Designing a minibinder against centromere protein M

The binder covered a β-strand of centromere protein M from Aspidochirotida, together with a neighbouring helix and the surrounding loops. This surface offered backbone hydrogen-bonding groups, hydrophobic side chains and charged residues. All structures and binding effects described here were predicted from modelled interfaces, and none was measured.

Target sequence: MNAKVLHPFSKVPQPQKATILVIGVEGTQKKQFAESLLRINVPYLLQIRTASYLPLPEDKENTRPNIDFVAFLLDMNNSRSLTSVHDSLKHLDASYFLGRVCFIVSQANHDTIHCTDLTDVTRLCDSVDSPMLSINFEVEEDCTIVARQVLQMLEIAAGMKPGVLPLLVQATGQSYQYVSGEDVDT

Starting binder, 65 residues: SKELEEKVEKAFEEMLEIAKKNDLSIIKQVTLYDENNPSSVRFIFRFSKDPDSKKGYSVPIEIKD

Predicted structure:
């Protein structure tokens, strides 16, 4: 925190940071989802981290930012993805299940035989009181819609309110990047 | 790594200086980092003369150890 560089001009709301962790094993299109997040304009510093599973590699130098929200990717045609998510959840503090997690499911709408039963995914999401979002990675607009929904959840988890935070947050920091954004008037 | 994080911080400071010198606002700051391949970070800055604009010019950057 850099409160010492704050001066009278810093009464303008300081841009905040929000960090999302996108978790998915190989084949779950986590990089494509991360790209969908990259394309969306937001009025704060958005930090996107990707990983295959939890636990994360050791943070030896203590440089990892606090993770505000976790999005798990599941592919209905890859049973390893559900197993990996079950294993990863054992490494998440319970406080994350208070609005800091979602599950993003691909391949849910096909008539083909799935390796994973959608009811098993629904049970998982219900067991941790966390939302499930369906995504079709073949449709770019759907990726954008889901990415915006995930960012709305991140913003709530990080303590931001759409339509309020950009102009009225009083902070001891140094930046005012919240003057405009995609969702300024909500 | 610590070295990568220092390079990233320096890059942010340089981008802020460029914006100040050219009377531009930064309207987008986003980073992408792979926890399983931590040798680089990619980020995008977007600048605009109008701080209320959602349109501007993007500078994609990749920083490596």
């Amino acid at each position: 925190m850099n409160a010492k560089v704050l001066h009278p001009f810093s009464k303008v709301p300081q841009p905040q940071k929000a960090t999302i962790l996108v978790i998915g094993v190989e084949g779950t299109q986590k990089k494509q989802f991360a790209e969908s997040l990259l394309r969306i304009n937001v009025p704060y510093l958005l930090q996107i981290r990707t990983a295959s599973y939890l636990p994360l590699p050791e943070d030896k130098e203590n440089t990892r930012p606090n993770i505000d929200f976790v999005a798990f990717l599941l592919d209905m045609n890859n049973s390893r993805s559900l197993t990996s998510v079950h294993d990863s959840l054992k490494h998440l503090d319970a406080s994350y299940f208070l609005g800091r997690v979602c599950f993003i499911v691909s391949q849910a709408n096909h008539d083909t035989i799935h390796c994973t039963d959608l009811t098993d995914v629904t049970r998982l999401c219900d067991s941790v009181d966390s939302p499930m979002l369906s995504i079709n990675f073949e449709v770019e607009e759907d990726c954008t819609i889901v990415a915006r929904q995930v960012l709305q959840m991140l913003e709530i988890a990080a303590g931001m309110k759409p339509g309020v935070l950009p102009l009225l947050v009083q902070a001891t920091g140094q930046s005012y990047q919240y003057v405009s954004g995609e969702d300024v008037d909500t | 790594s610590k070295e990568l994080e220092e390079k990233v911080e320096k890059a942010f400071e340089e981008m802020l200086e460029i914006a100040k010198k050219n009377d531009l606002s930064i309207i987008k700051q986003v980073t992408l980092y792979d926890e399983n391949n931590p040798s680089s970070v990619r980020f995008i800055f977007r600048f605009s003369k109008d701080p209320d604009s959602k349109k501007g010019y993007s500078v994609p950057i990749e920083i490596k150890d």

The binder's first strand paired with the target's through backbone hydrogen bonds to L46, I48 and T50. The loop after it met target R49, S52 and R64, while the binder's first helix and second strand added contacts alongside. Each mutant was made from the template, meaning the best design up to that point, and compared with it. All substitutions were in the binder.

1. K2L/Y33E. Binder K2, in the first helix, made a backbone hydrogen bond to target E61. Y33, in the first strand, paired with target I48 and T50 and lay against R49. Against the template, this mutant likely lost on binding by a wide margin. L2 rested on E61, and E33 kept the pairing and added a salt bridge to R49, but binder F12 lost target L45 and N36 lost a hydrogen bond to S52. The salt bridge may have been a poor trade for an aromatic ring, though the substitutions could not be separated.

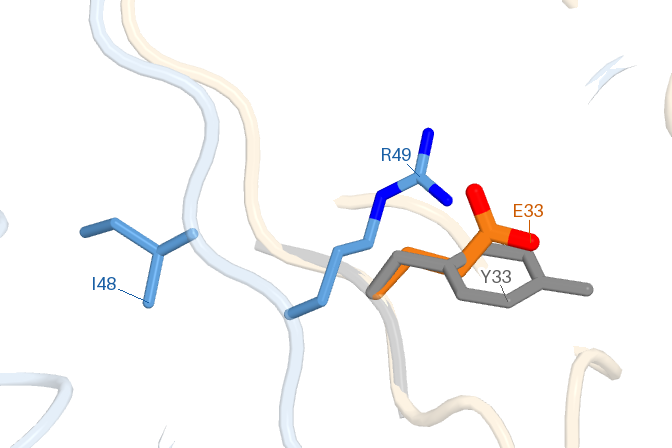
Y33E beside target I48 and R49, with the old side chain gray, the new one orange and target residues blue. Each close-up shows one of several predicted models, with close polar atoms joined by dashes; the text counts only contacts that most of the models share.

2. N36E. Binder N36, in the loop after the first strand, hydrogen-bonded to target S52, including its backbone. With N36E, predicted binding came out stronger than for the template. Glutamate kept those bonds and settled against A51 and S52, while binder E35 gained contact with T50. A snugger loop probably explained the gain, and this mutant became the template.

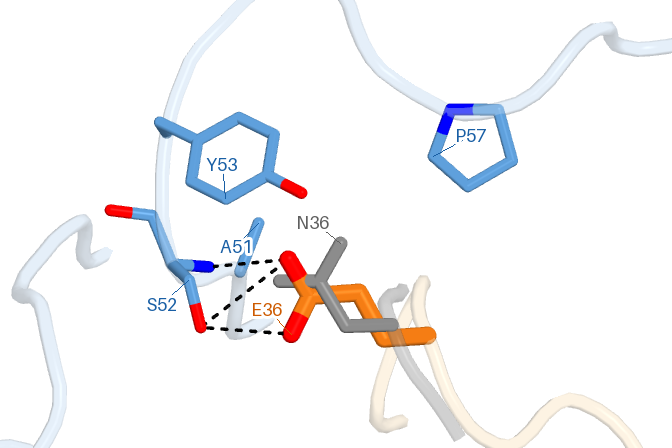
N36E with target A51, S52, Y53 and P57.

3. K28A/Y33D. Binder K28, in the first strand, hydrogen-bonded to the backbone of target L38 and R39, and Y33 lay on R49. The calculation suggested poorer binding. A28 only grazed target V42 and Y44, D33 formed a salt bridge with R49, and the binder shifted. Losing either the lysine's hydrogen bonds or the tyrosine's ring could have been responsible.

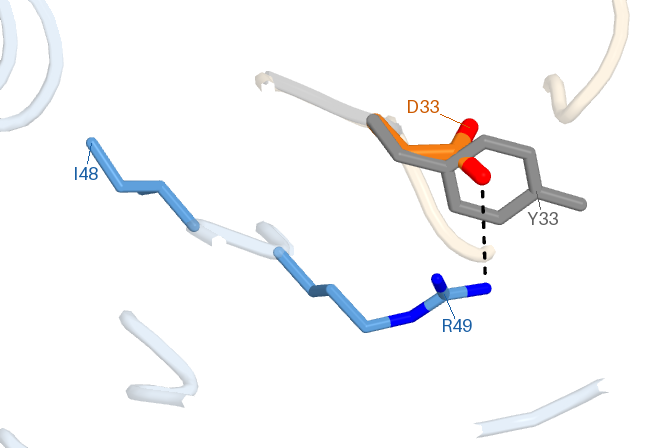
Y33D with target I48 and R49.

4. L16I. Binder L16, in the first helix, had no lasting contact with the target. The mutant was predicted to bind about as tightly as the template, which was retained. I16 made no steady contact either, and the loss of binder E35's contact with target T50 had no evident cost.

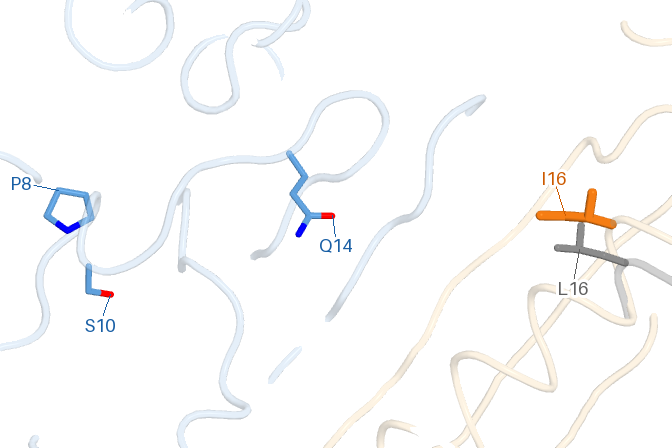
L16I with target P8, S10 and Q14.

5. K54G. Binder K54, in a loop, hydrogen-bonded through its backbone to target N41 and touched D183. It likely tied with the template on binding and was not kept. Glycine hardly reached N41, and binder R46 also lost its bond to that residue, suggesting that these contacts contributed little.

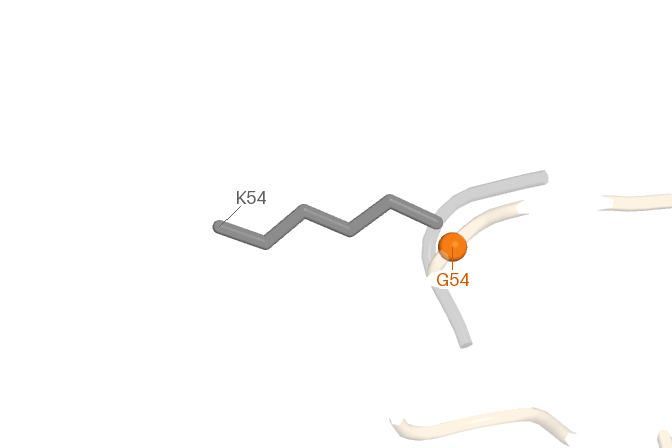
K54G, with the old binder laid onto the new pose and no target residue near enough to draw.

6. T31L/F43L. Binder T31, in the first strand, paired with the backbone of target L46 and I48. F43, in the second strand, made no steady target contact. Modelled binding came out stronger, and both substitutions entered the template. L31 preserved the pairing and added packing against target Q47, while L43 stayed out of the interface. Binder V30 loosened its contacts, and K28 lost its bond to R39. Leucine's larger nonpolar surface at position 31 was a plausible cause, but an indirect effect of F43L remained possible.

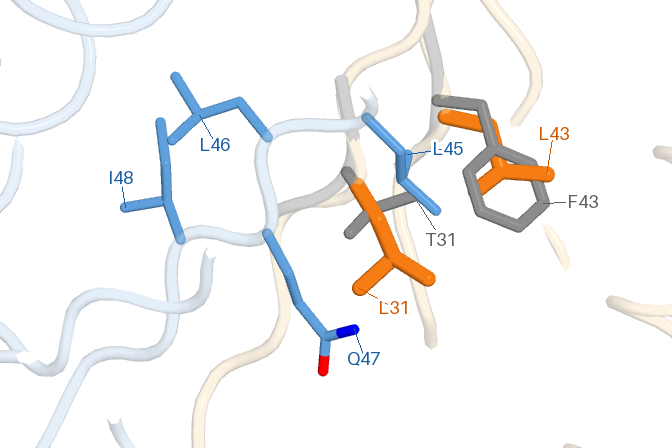
T31L/F43L with target L45, L46, Q47 and I48.

7. Y33E/R42N. Binder Y33 paired with the target strand and covered R49, while R42, in the second strand, formed a salt bridge with the target's E35. The prediction pointed to poorer binding. The binder moved, E33 merely brushed T50, and N42 had no regular partner. Strand pairing and a charge pair had gone together, so either loss could have mattered.

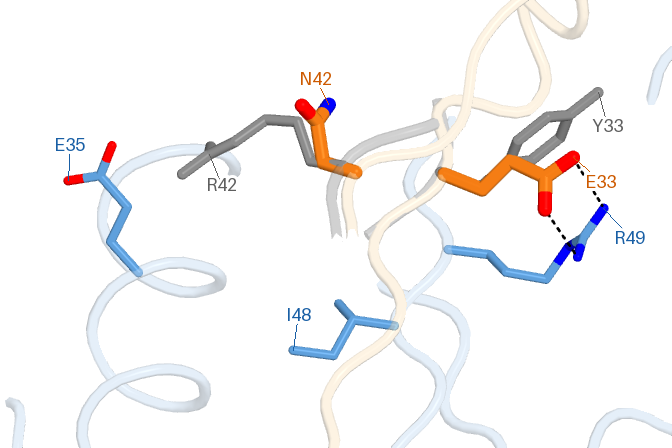
Y33E/R42N with target E35, I48 and R49.

8. V30I/E36N. Binder V30, in the first strand, lightly touched target L38, L45, L46 and I48, while E36 sat against A51 and S52. This sequence was predicted to bind more loosely than the template. I30 packed against L38, L46 and I48. N36 kept the hydrogen bonds to S52 but lost the packing. Since this reversed the gain of mutant 2, E36N was the likelier cause.

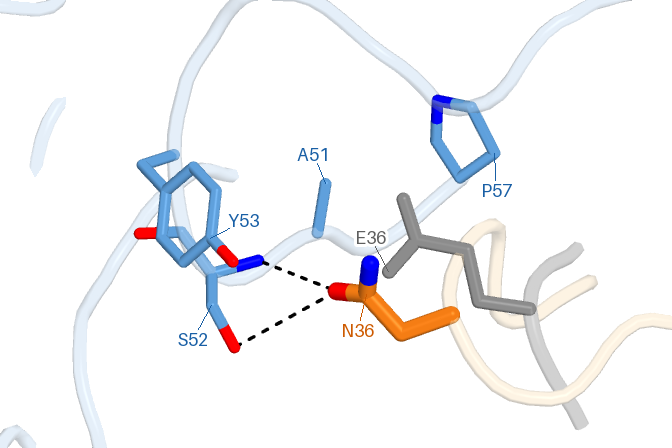
E36N with target A51, S52, Y53 and P57.

9. E35R/R46E. The binder's loop residue E35 formed salt bridges with target R49 and R64, paired with the T50 backbone and nestled against A51 and L56. Binder R46, in the second strand, hydrogen-bonded to N41. Against the template, the mutant likely lost heavily on binding. It could not be placed reliably on the target, so its contacts were unknown. Putting an arginine beside two target arginines would be expected to replace attraction with repulsion, although R46E was present too.

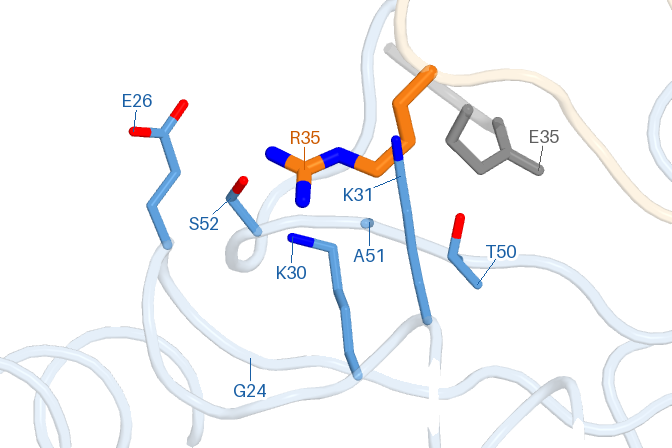
E35R laid onto the earlier design's pose, with target residues including K30, K31, T50, A51 and S52.

10. Q29N. Binder Q29, in the first strand, lay against target L45 and paired with the L46 backbone. With Q29N, computed binding came out weaker. The shorter asparagine retained both interactions, so the contacts did not explain the loss. Its lower preference for β-strands may have contributed.

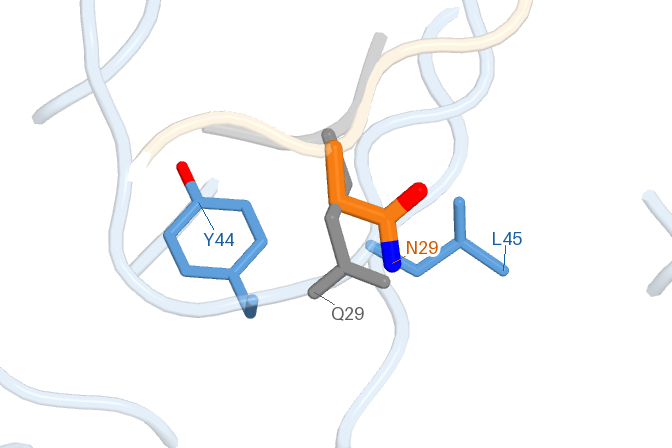
Q29N with target Y44 and L45, the old binder laid onto the new pose.

11. F12R/I44A. Binder F12, in the first helix, rested on target L45, and I44, in the second strand, on L38. The calculation suggested essentially unchanged binding, and the template stood. Both replacements kept their partners as the binder shifted. Binder V30 gained packing on L46 and I48, and L31 on L45, perhaps compensating for the lost hydrophobic bulk.

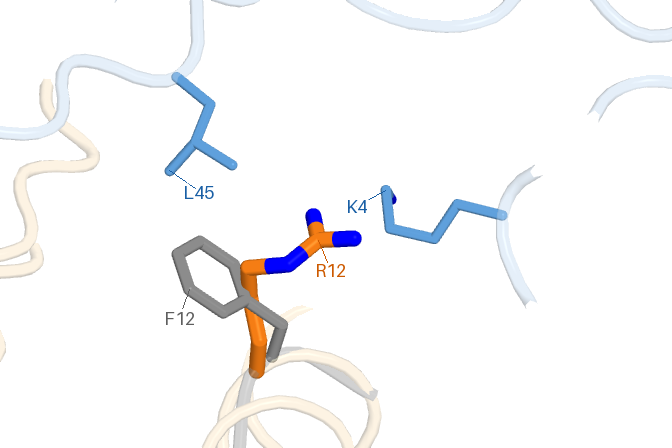
F12R with target K4 and L45, the old binder laid onto the new pose.

12. K2L/R46E. Binder K2 touched target E61 and made a backbone hydrogen bond to it, while R46 hydrogen-bonded to N41. The mutant was predicted to bind more tightly and became the template. L2 kept the E61 contacts and also reached T63. E46 scarcely touched N41, but binder K28 now bonded to and packed against it, and V30 regained I48. Neither substitution could be credited alone. Their success together suggested that Y33E and E35R had driven the losses in mutants 1 and 9.

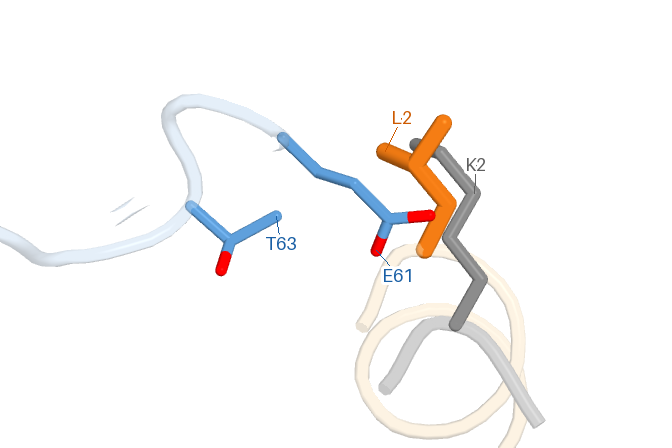
K2L with target E61 and T63.

13. M15Q/L32I. Binder M15, in the first helix, had no persistent target contact, and L32, in the first strand, packed against target I48. The pair likely tied with the template on binding and was not adopted. Q15 also lacked a partner. I32 touched L38 as well as I48, suggesting that either isomer suited this hydrophobic patch.

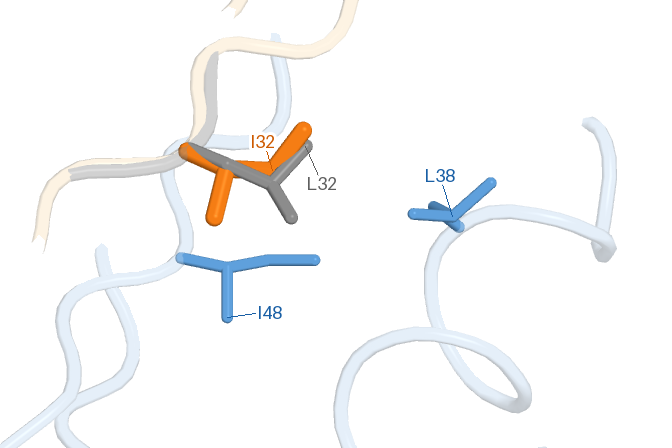
L32I with target L38 and I48.

14. E5Q/L32I. Binder E5, in the first helix, lay against target T63, and L32 against I48. Predicted binding came out about equal to that of the template, which stayed. The binder shifted, Q5 kept T63, and I32 again added L38. The charge at position 5 appeared dispensable in this template.

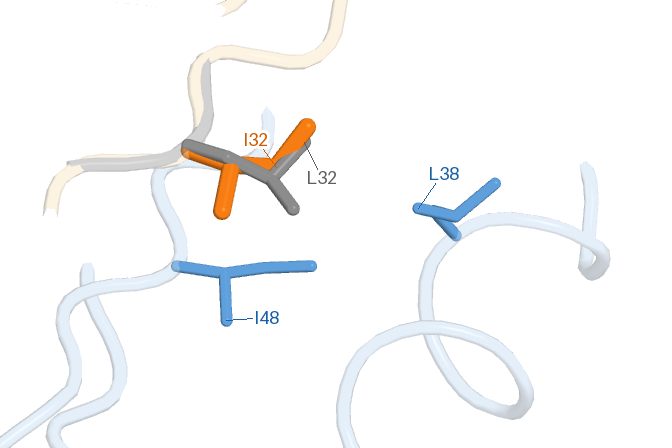
L32I with target L38 and I48.

15. D65A. The binder's last residue, D65, had no steady partner on the target. The calculation suggested much the same binding, so the substitution was dropped. Although the pose moved, alanine made no lasting contact either, as expected for a terminus outside the interface.

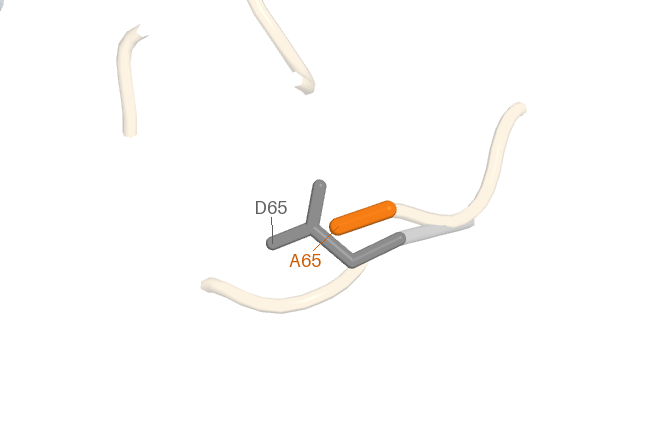
D65A, with the old binder laid onto the new pose and no target residue within drawing range.

16. E13I/L16V. In the binder's first helix, E13 had no regular target contact, while L16 now touched target V12. The mutant was predicted to bind with similar tightness, leaving the template in place. Neither new residue held a contact, which suggested that the one with V12 was worth little.

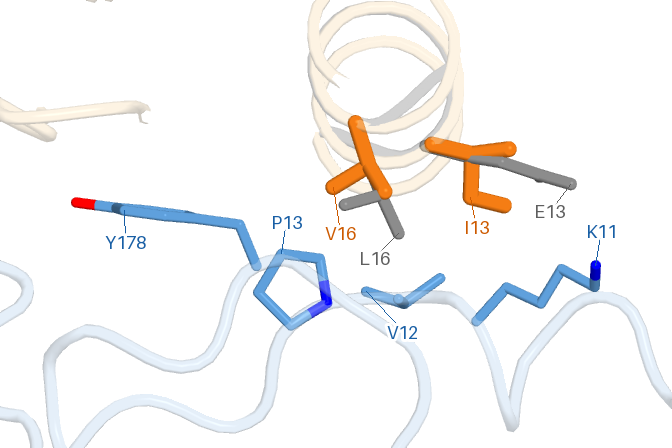
E13I/L16V with target K11, V12, P13 and Y178, the old binder laid onto the new pose.

17. L32I/E36D. Binder L32 touched target I48, while E36 packed against A51 and S52 and hydrogen-bonded to S52. This mutant likely tied on binding and was not carried forward. I32 added L38, and D36 preserved the glutamate's contacts. Binder D34 gained a salt bridge to target K31, while binder E35 lost packing on R64. Aspartate is about the size of asparagine, so the preference at position 36 probably reflected the acidic group more than length.

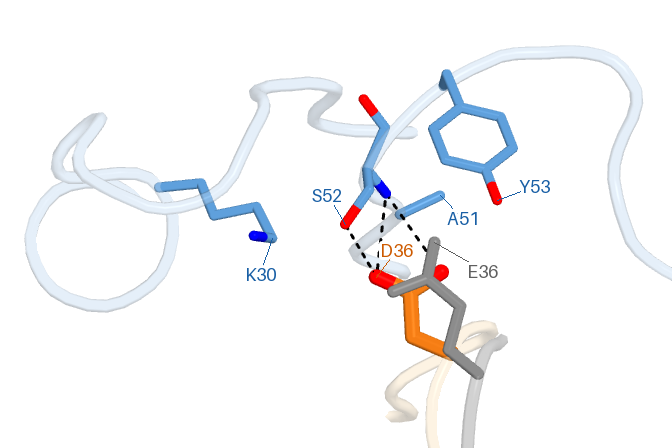
E36D with target K30, A51, S52 and Y53.

The best design overall was mutant 12, carrying K2L/T31L/N36E/F43L/R46E. Its modelled interface was confident, and its predicted binding was far better than that of the starting binder.

Final sequence: SLELEEKVEKAFEEMLEIAKKNDLSIIKQVLLYDEENPSSVRLIFEFSKDPDSKKGYSVPIEIKD

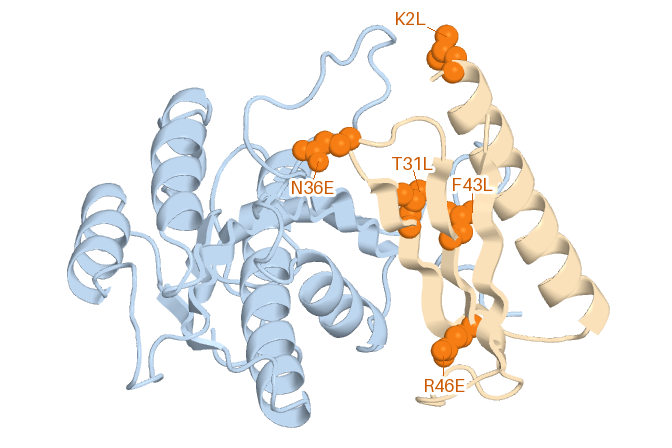
The final complex, with the target pale blue, the binder pale orange and side chains that differ from the start as orange spheres.

The predictions favored a binder whose positions 29, 31 and 33 paired with the target backbone at L46, I48 and T50. Along that strand they preferred glutamine to asparagine at 29, accepted leucine or isoleucine at 32, and retained tyrosine at 33 over target R49. Leucine at 31, against target Q47, was favored together with F43L, as was leucine at 2 together with R46E. In the loop, they favored glutamate at 35, facing target R49 and R64, and an acidic residue at 36, against A51 and S52. Binder K28 and R42 supplied polar contacts that seemed worth keeping, though neither was tested alone.

Binder positions 5, 12, 13, 15, 16, 44, 54 and 65 tolerated the changes tried. The predictions argued against a positive charge at 35, asparagine at 29 or 36, and an acid at 33, which accompanied a loss every time it appeared, even when it formed a salt bridge.